# Shaping a nanobody against a YCII-related domain

The surface this nanobody covers combines a helical stretch, a neighbouring strand and nearby loops, with hydrophobic side chains lying among charged ones. It belongs to the YCII-related domain-containing protein of *Jiulongibacter sediminis*.

Target sequence: MPQYVITAHDFKDKNALKRRTEARPDHLEKAKELKDKGNFVKSAALLDENQNMNGSVMLMDFESEEELQQWLKSEPYILQKVWDKVDIAEAKIATL

Starting nanobody (VHH): QVQLVESGGGSVQAGGSLRLSCAASGSTSRIFVMGWFRQAPGKEREGVAALNIVTGTTYYADSVKGRFTVSLDNAKNTVYLQMNSLKPEDTALYYCAADTLPRGSEGLGLDYKYWGQGTQVTVSA

Modelled complex:
Amino acid sequence: MPQYVITAHDFKDKNALKRRTEARPDHLEKAKELKDKGNFVKSAALLDENQNMNGSVMLMDFESEEELQQWLKSEPYILQKVWDKVDIAEAKIATL
Amino acid sequence: QVQLVESGGGSVQAGGSLRLSCAASGSTSRIFVMGWFRQAPGKEREGVAALNIVTGTTYYADSVKGRFTVSLDNAKNTVYLQMNSLKPEDTALYYCAADTLPRGSEGLGLDYKYWGQGTQVTVSA
């Protein structure tokens, strides 16, 4: 079954970081739910040159693209307009 | 995958109104954004209006703001384009399109994944 790398970049308006900050508790709670179901592997926030968060990389394990789409439609960073551009690639996540 | 069928095109005099419909079928649970595009003879295809069905965000080309309204009937998997105060320059083949990813600020970009066959709108002076 394929694994996924999701690369997201935040909106660039002056209120984007505030929206991310306000949404982050819900985002982390969703990530914890996904981890408990075996869908979440790892994530990182991307940083701009001023060390502010402006994007995300998520390593995810879904049985199908349909499961991935269901997650995206419930993702707080999408619902609260934090993520602007989202790219998805199938991947094989190394195990160390 | 996803099939899109447009309807509601036709001929109307300038100042008139038309309502286009786009019915989606197939794997519709994958749809994130639906939009309307148009191509006039001899011109490039352009985005007209779009709707993110998850967030409710709407997008309009400057040339149609205040005259066109995009909306969704979720129960029928159908997106509408209400076109009011039509002008001869609105004459075009109108396409419905759908995408499976959030488009953010690129809601009227041309790289949508699924496209309909188009419906003709003709506005006479």

All structures and binding outcomes here are computer predictions, not measurements. Each mutant is made from the best design so far, called the incumbent, and compared with it. Numbering is sequential along each chain and follows no antibody scheme. Target residues are labelled as such, and all others belong to the nanobody.

## 1. Phe32Trp + Ser105Tyr

Is Phe32Trp + Ser105Tyr predicted to enhance affinity, reduce it or leave it unchanged?

Result: Predicted affinity falls sharply, and the starting design stays.

In CDR1, Phe32 rests against target Leu72, Lys73 and Ile78, while Ser105 in CDR3 hydrogen-bonds to target Asp84. The mutant cannot be placed reliably on the target. Both substitutions add bulk and may crowd the interface, but their effects cannot be separated.

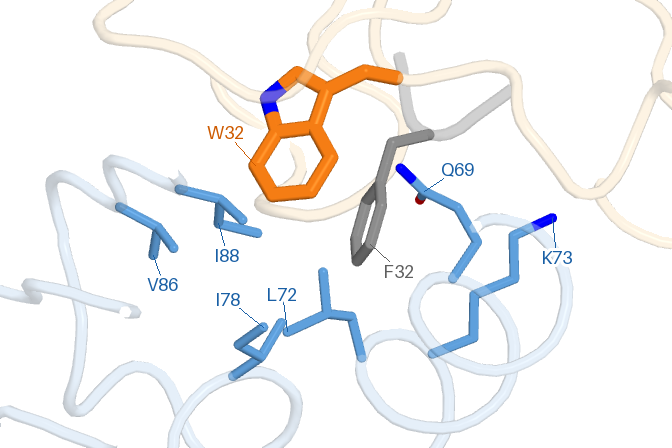
Phe32Trp near target Leu72, Lys73 and Ile78, with the old side chain in gray, the new one in orange and target residues in blue. Dashes in these pictures mark polar contacts in a single prediction; a bond that most other predictions lack is treated as absent in the text.

## 2. Gly104Val

Does Gly104Val improve predicted binding?

Result: No, predicted binding is far worse, and glycine is kept.

Gly104 in CDR3 only grazes target Phe11 and Asp84, yet with valine no convincing complex emerges. Glycine fits tight spaces and allows unusual backbone angles, and a branched side chain could spoil either advantage.

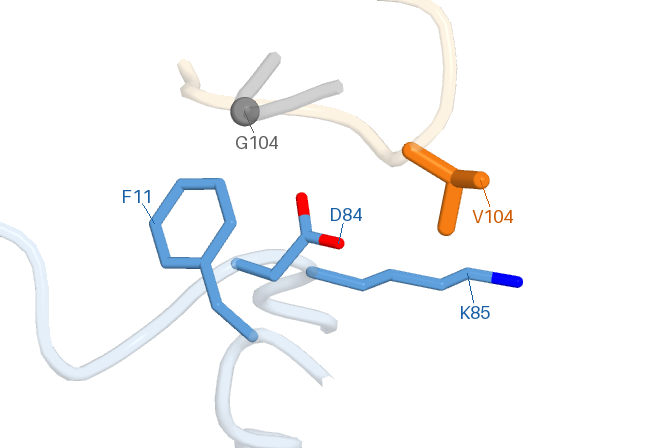
Gly104Val, laid onto the earlier design's pose, with target Phe11, Asp84 and Lys85.

## 3. Phe32Asp

Is Phe32Asp modelled as a stronger or weaker binder than the incumbent?

Result: Much weaker in the prediction, so it is dropped.

Aspartate replaces the ring lying against target Leu72, Lys73 and Ile78, and the binding geometry becomes uncertain. Despite the nearby lysine, this largely hydrophobic patch probably suits a small charged group poorly.

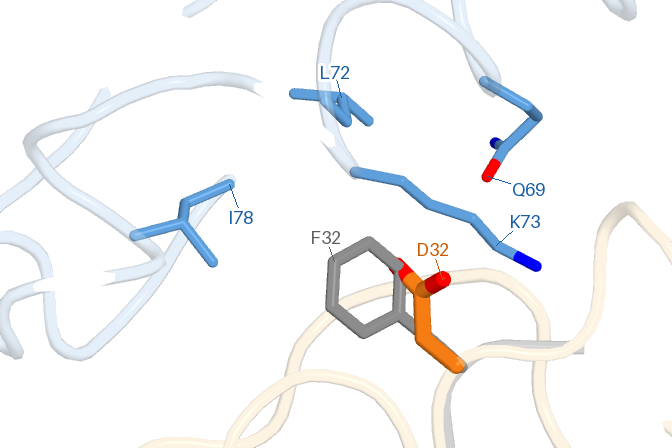
Phe32Asp with target Gln69, Leu72, Lys73 and Ile78.

## 4. Thr57Val + Leu101Ile

Would you class Thr57Val + Leu101Ile as enhancing, reducing or neutral for predicted affinity?

Result: About neutral in the prediction, so neither substitution is adopted here.

In CDR2, valine gives up Thr57's hydrogen bond to target Lys81 and instead packs against that lysine and target Phe11. In CDR3, isoleucine touches target Ile88, as leucine does. Elsewhere, hydrogen bonds form to target Asp84 and Val86, while Pro102 loses contact with target Ile78. The gains and losses may cancel.

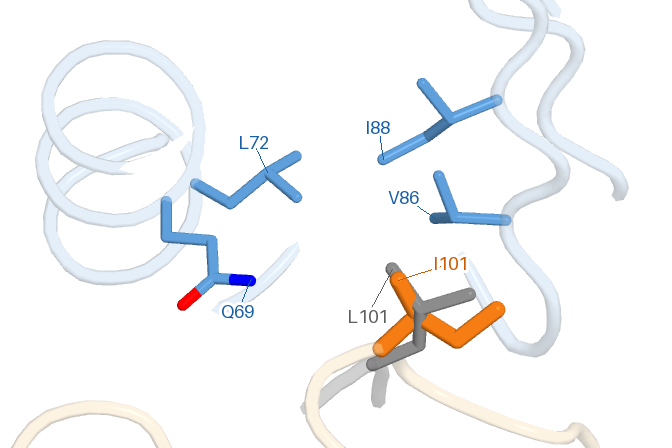
Leu101Ile with target Gln69, Leu72, Val86 and Ile88.

## 5. Gly104Tyr

Is the nanobody expected to bind better with Gly104Tyr?

Result: No, it is expected to bind far worse, and the incumbent stands.

Tyrosine puts a large ring where glycine just brushes target Phe11 and Asp84, and no dependable pose results. Since valine also fails, the loop seems to need glycine's small size or flexibility.

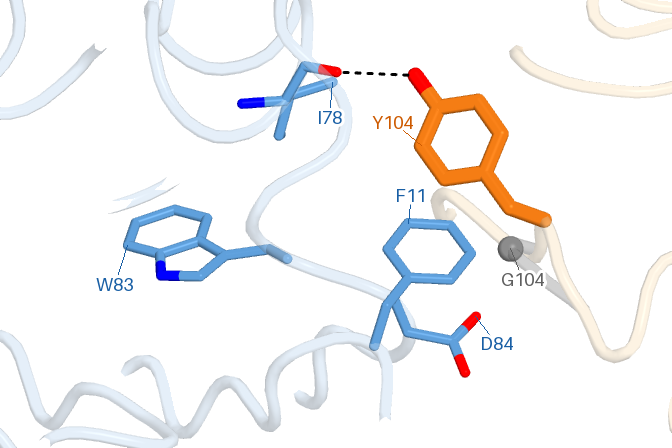
Gly104Tyr with target Phe11, Ile78, Trp83 and Asp84.

## 6. Leu101Thr

Does Leu101Thr make a stronger or weaker predicted binder?

Result: A weaker predicted binder, so leucine stays.

Threonine still meets target Ile88. Gly104 even gains a backbone hydrogen bond to target Asp84, and Glu106 a salt bridge to target Lys85, so the contacts alone do not explain the decline. A smaller, more polar side chain may cover the hydrophobic strand surface less well.

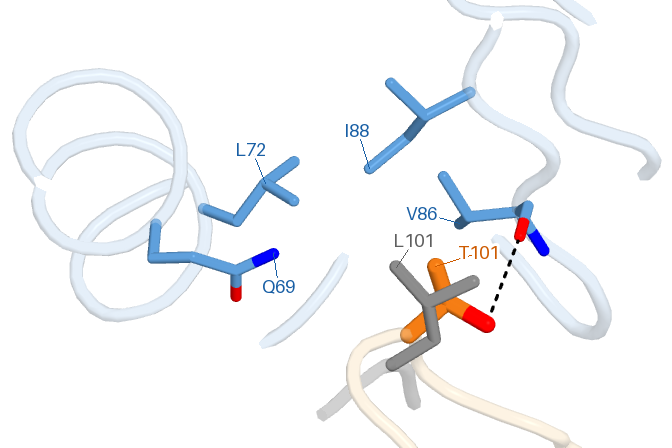
Leu101Thr with target Gln69, Leu72, Val86 and Ile88.

## 7. Val54Lys + Gly104His

Does Val54Lys + Gly104His raise, lower or preserve computed affinity?

Result: Computed affinity drops steeply, and the pair is discarded.

Val54 in CDR2 leans on target Lys73, so a lysine there could bring like charges together. Histidine adds bulk at position 104, beside target Phe11 and Asp84. The mutant has no reliable pose, and because losing glycine may be enough to cause that, the lysine's own effect is unknown.

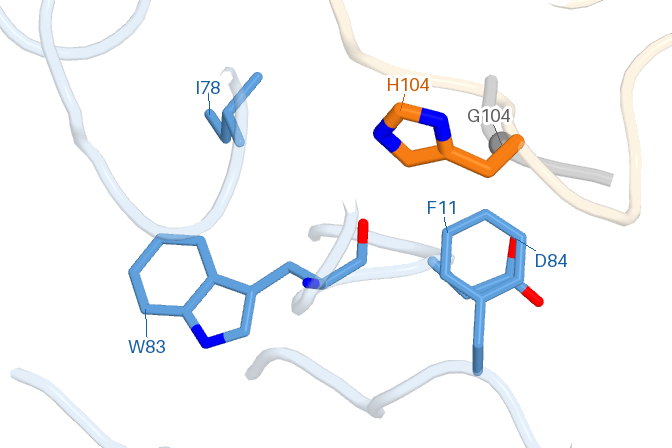
Gly104His with target Phe11, Ile78, Trp83 and Asp84.

## 8. Lys113Asp

Does modelled binding go up with Lys113Asp?

Result: No, modelled binding goes down, and lysine is retained.

Lys113 in CDR3 makes only glancing contact with target Glu65. Aspartate could turn a weak attraction into repulsion, although the mutant's placement is too uncertain to confirm this.

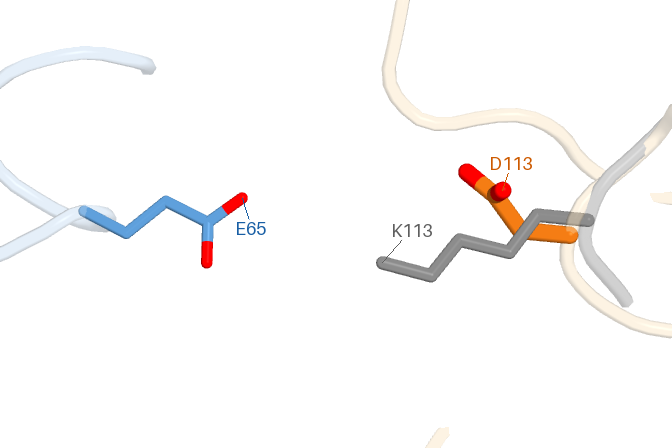
Lys113Asp with target Glu65.

## 9. Phe32Tyr

Is Phe32Tyr predicted to bind more strongly or more weakly than the incumbent?

Result: It is predicted to bind much more weakly, and phenylalanine stays.

Tyrosine adds only a hydroxyl to the ring that meets target Leu72, Lys73 and Ile78, yet the complex is no longer well defined. Together with the aspartate and tryptophan mutants, this suggests a snug site with little tolerance for polarity or extra size.

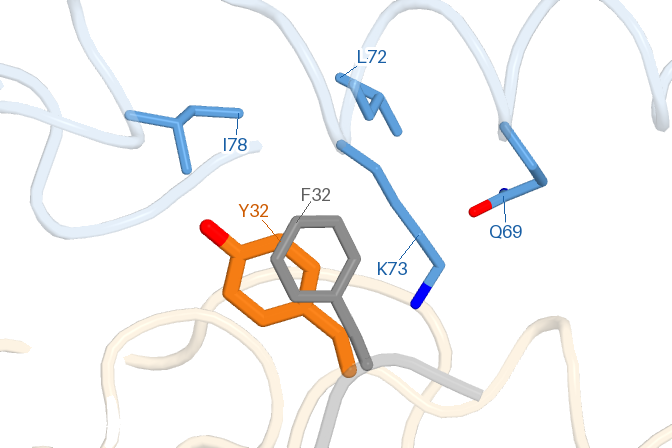
Phe32Tyr with target Gln69, Leu72, Lys73 and Ile78.

## 10. Ser29Tyr

Is the predicted effect of Ser29Tyr affinity-enhancing, affinity-reducing or neutral?

Result: Affinity-enhancing in the prediction, and this mutant becomes the incumbent.

Ser29 in CDR1 makes a backbone hydrogen bond to target Lys73. Tyrosine keeps that bond and also lies against target Glu66 and Gln69. The gain probably comes from covering helix surface that serine is too short to reach.

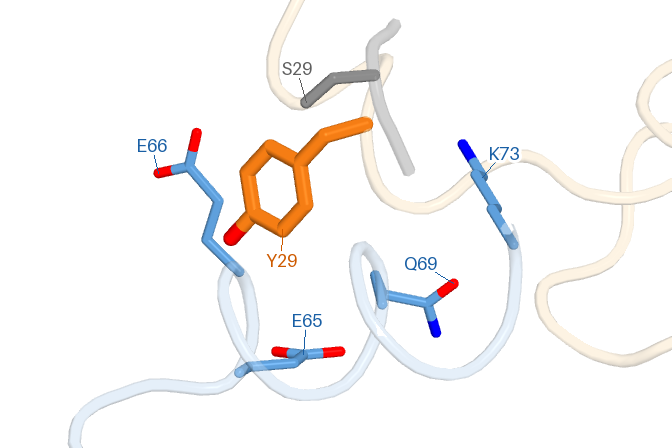
Ser29Tyr with target Glu65, Glu66, Gln69 and Lys73.

## 11. Thr55Asn + Leu101Ile

Does Thr55Asn + Leu101Ile give better computed binding?

Result: Yes, computed binding improves, and both substitutions join Tyr29 in the incumbent.

Thr55 in CDR2 packs against target Ile78, whereas asparagine hydrogen-bonds to that residue's backbone and rests on target Lys81. Position 101 touches target Val86 and Ile88 before and after.

Nearby, Val54 reaches target Ile78, Tyr59 hydrogen-bonds to target Asp84, and Thr57 trades its bond to target Lys81 for contact with target Phe11. Pro102 leaves target Ile78, and Ser105 loses its backbone bond to target Asp84. The asparagine amide is a plausible source of the gain, but neither substitution is tested alone.

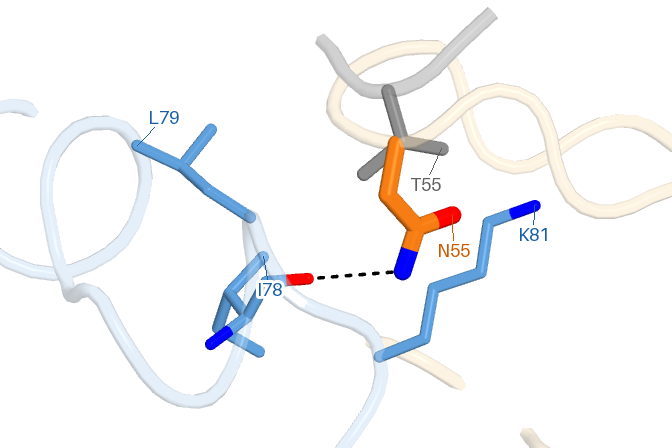
Thr55Asn with target Ile78, Leu79 and Lys81.

## 12. Glu106Asp

Should Glu106Asp be a stronger or weaker binder, according to the prediction?

Result: It is predicted to be far weaker, so glutamate remains.

Either acid at this CDR3 position forms a salt bridge with target Lys85. With aspartate, Ser105 regains its backbone bond to target Asp84, but Val54, Thr57 and Tyr59 lose their respective contacts with target Ile78, Phe11 and Asp84. Holding the bridge with a shorter side chain may shift the nanobody at CDR2's expense.

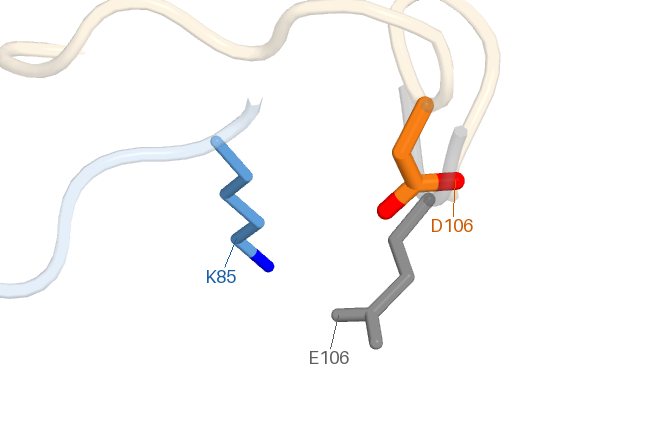
Glu106Asp with target Lys85.

## 13. Val54Asp + Pro102Tyr

Does Val54Asp + Pro102Tyr enhance, reduce or maintain modelled affinity?

Result: Modelled affinity is greatly reduced, and neither substitution is kept.

Val54 sits against target Lys73 and Ile78. Pro102 in CDR3 packs against target Val86 and shares a backbone hydrogen bond with it. The mutant yields no trustworthy pose. Burying a charge or replacing the loop-stiffening proline with a bulky ring could each be responsible.

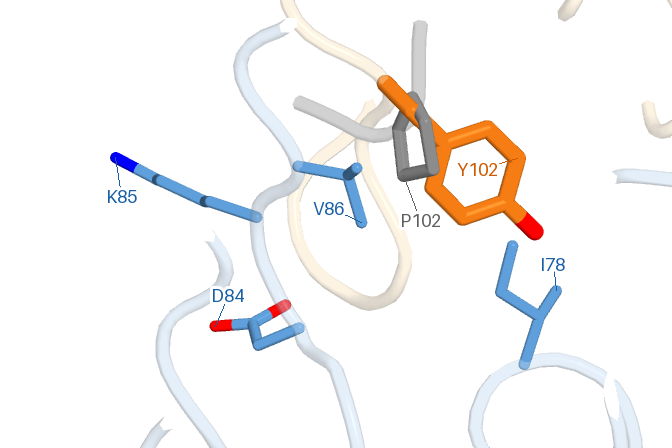
Pro102Tyr with target Ile78, Asp84, Lys85 and Val86.

## 14. Thr28Tyr

Does Thr28Tyr help predicted binding?

Result: No, predicted binding worsens, and threonine stays.

Both residues at this CDR1 position merely skim target Lys73, and in the mutant Val54 loses contact with target Ile78. Unlike its neighbour Tyr29, this ring apparently finds no surface to cover.

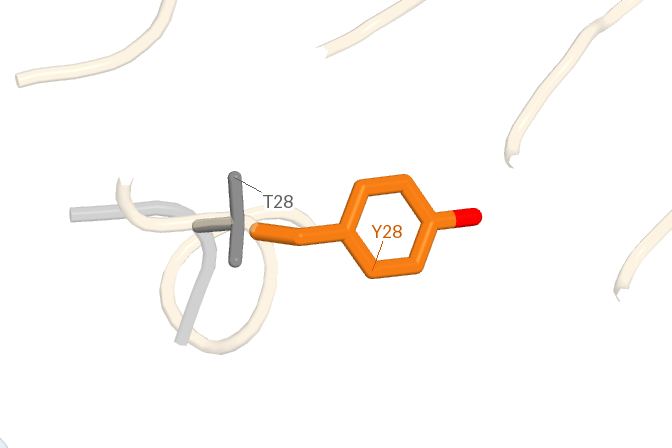
Thr28Tyr, with no target residue close enough to be drawn.

## 15. Ile31Gly

Is computed binding stronger or weaker with Ile31Gly?

Result: Computed binding is weaker, and the incumbent holds.

The backbone hydrogen bond from position 31 to target Lys73 survives, but Tyr29 comes away from target Glu66 and Gln69. Isoleucine probably helps shape CDR1, and flexible glycine may let the loop slacken.

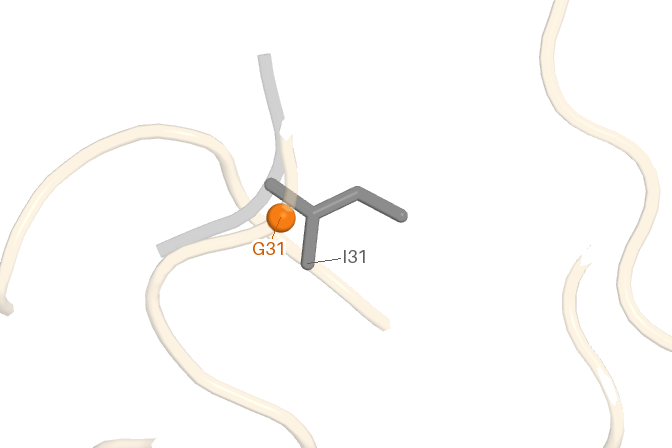
Ile31Gly, with no target residue near enough to be shown.

## 16. Tyr59Arg

Would you expect Tyr59Arg to enhance, reduce or leave unchanged the predicted affinity?

Result: Predicted affinity is enhanced, and the substitution is carried forward.

In CDR2, Tyr59's hydrogen bond to target Asp84 gives way to a salt bridge from arginine. A long, positively charged side chain is likely a better partner for this carboxylate than a neutral hydroxyl.

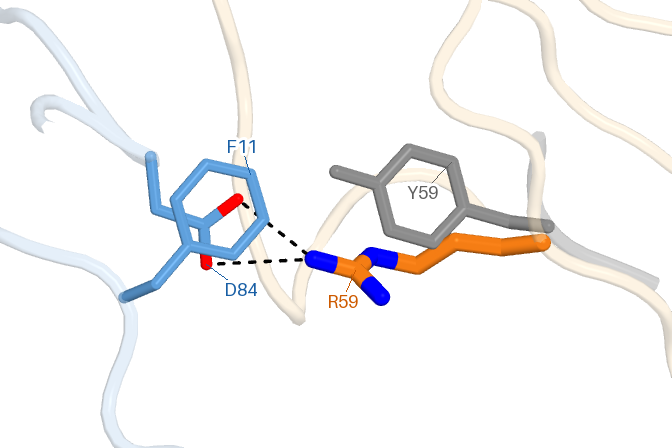
Tyr59Arg with target Phe11 and Asp84.

## What this target wants from a binder

The best design overall carries Ser29Tyr + Thr55Asn + Tyr59Arg + Leu101Ile. It is predicted to bind far better than the starting nanobody, and its interface is modelled with confidence.

Final sequence: QVQLVESGGGSVQAGGSLRLSCAASGSTYRIFVMGWFRQAPGKEREGVAALNIVNGTTRYADSVKGRFTVSLDNAKNTVYLQMNSLKPEDTALYYCAADTIPRGSEGLGLDYKYWGQGTQVTVSA

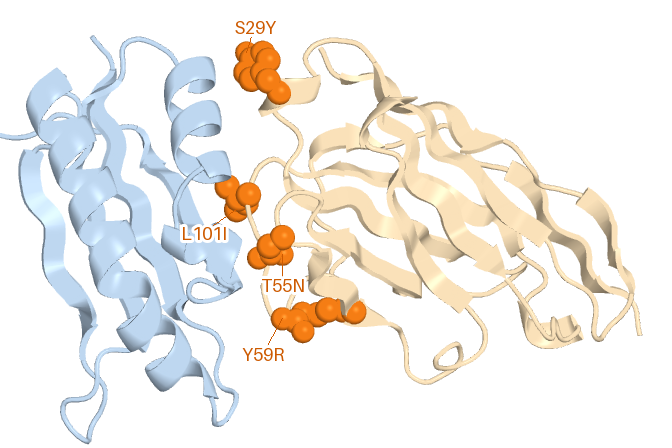
The whole final complex, with the target in pale blue, the nanobody in pale orange and side chains that differ from the start as orange spheres.

On the helical surface, the predictions favor phenylalanine at nanobody position 32, set against target Leu72, Lys73 and Ile78. Around it, Tyr29 extends the packing, apparently supported by Ile31, and Arg30 pairs with target Glu65. Val54 adds a small hydrophobic contact, and Asn55 offers an amide to the target backbone.

Along the strand, they favor leucine or isoleucine at position 101, over target Val86 and Ile88, with Pro102 and Gly104 making backbone hydrogen bonds. Long, complementary charges complete the site: Arg59 for target Asp84 and Glu106 for target Lys85.

The predictions argue against adding polarity at positions 32 and 101, adding bulk at 28 or 104, removing the side chain at 31, shortening the acid at 106 or reversing the charge at 113. They favor keeping the hydrophobic centre and loop shapes intact while improving contacts that neighbouring side chains can reach.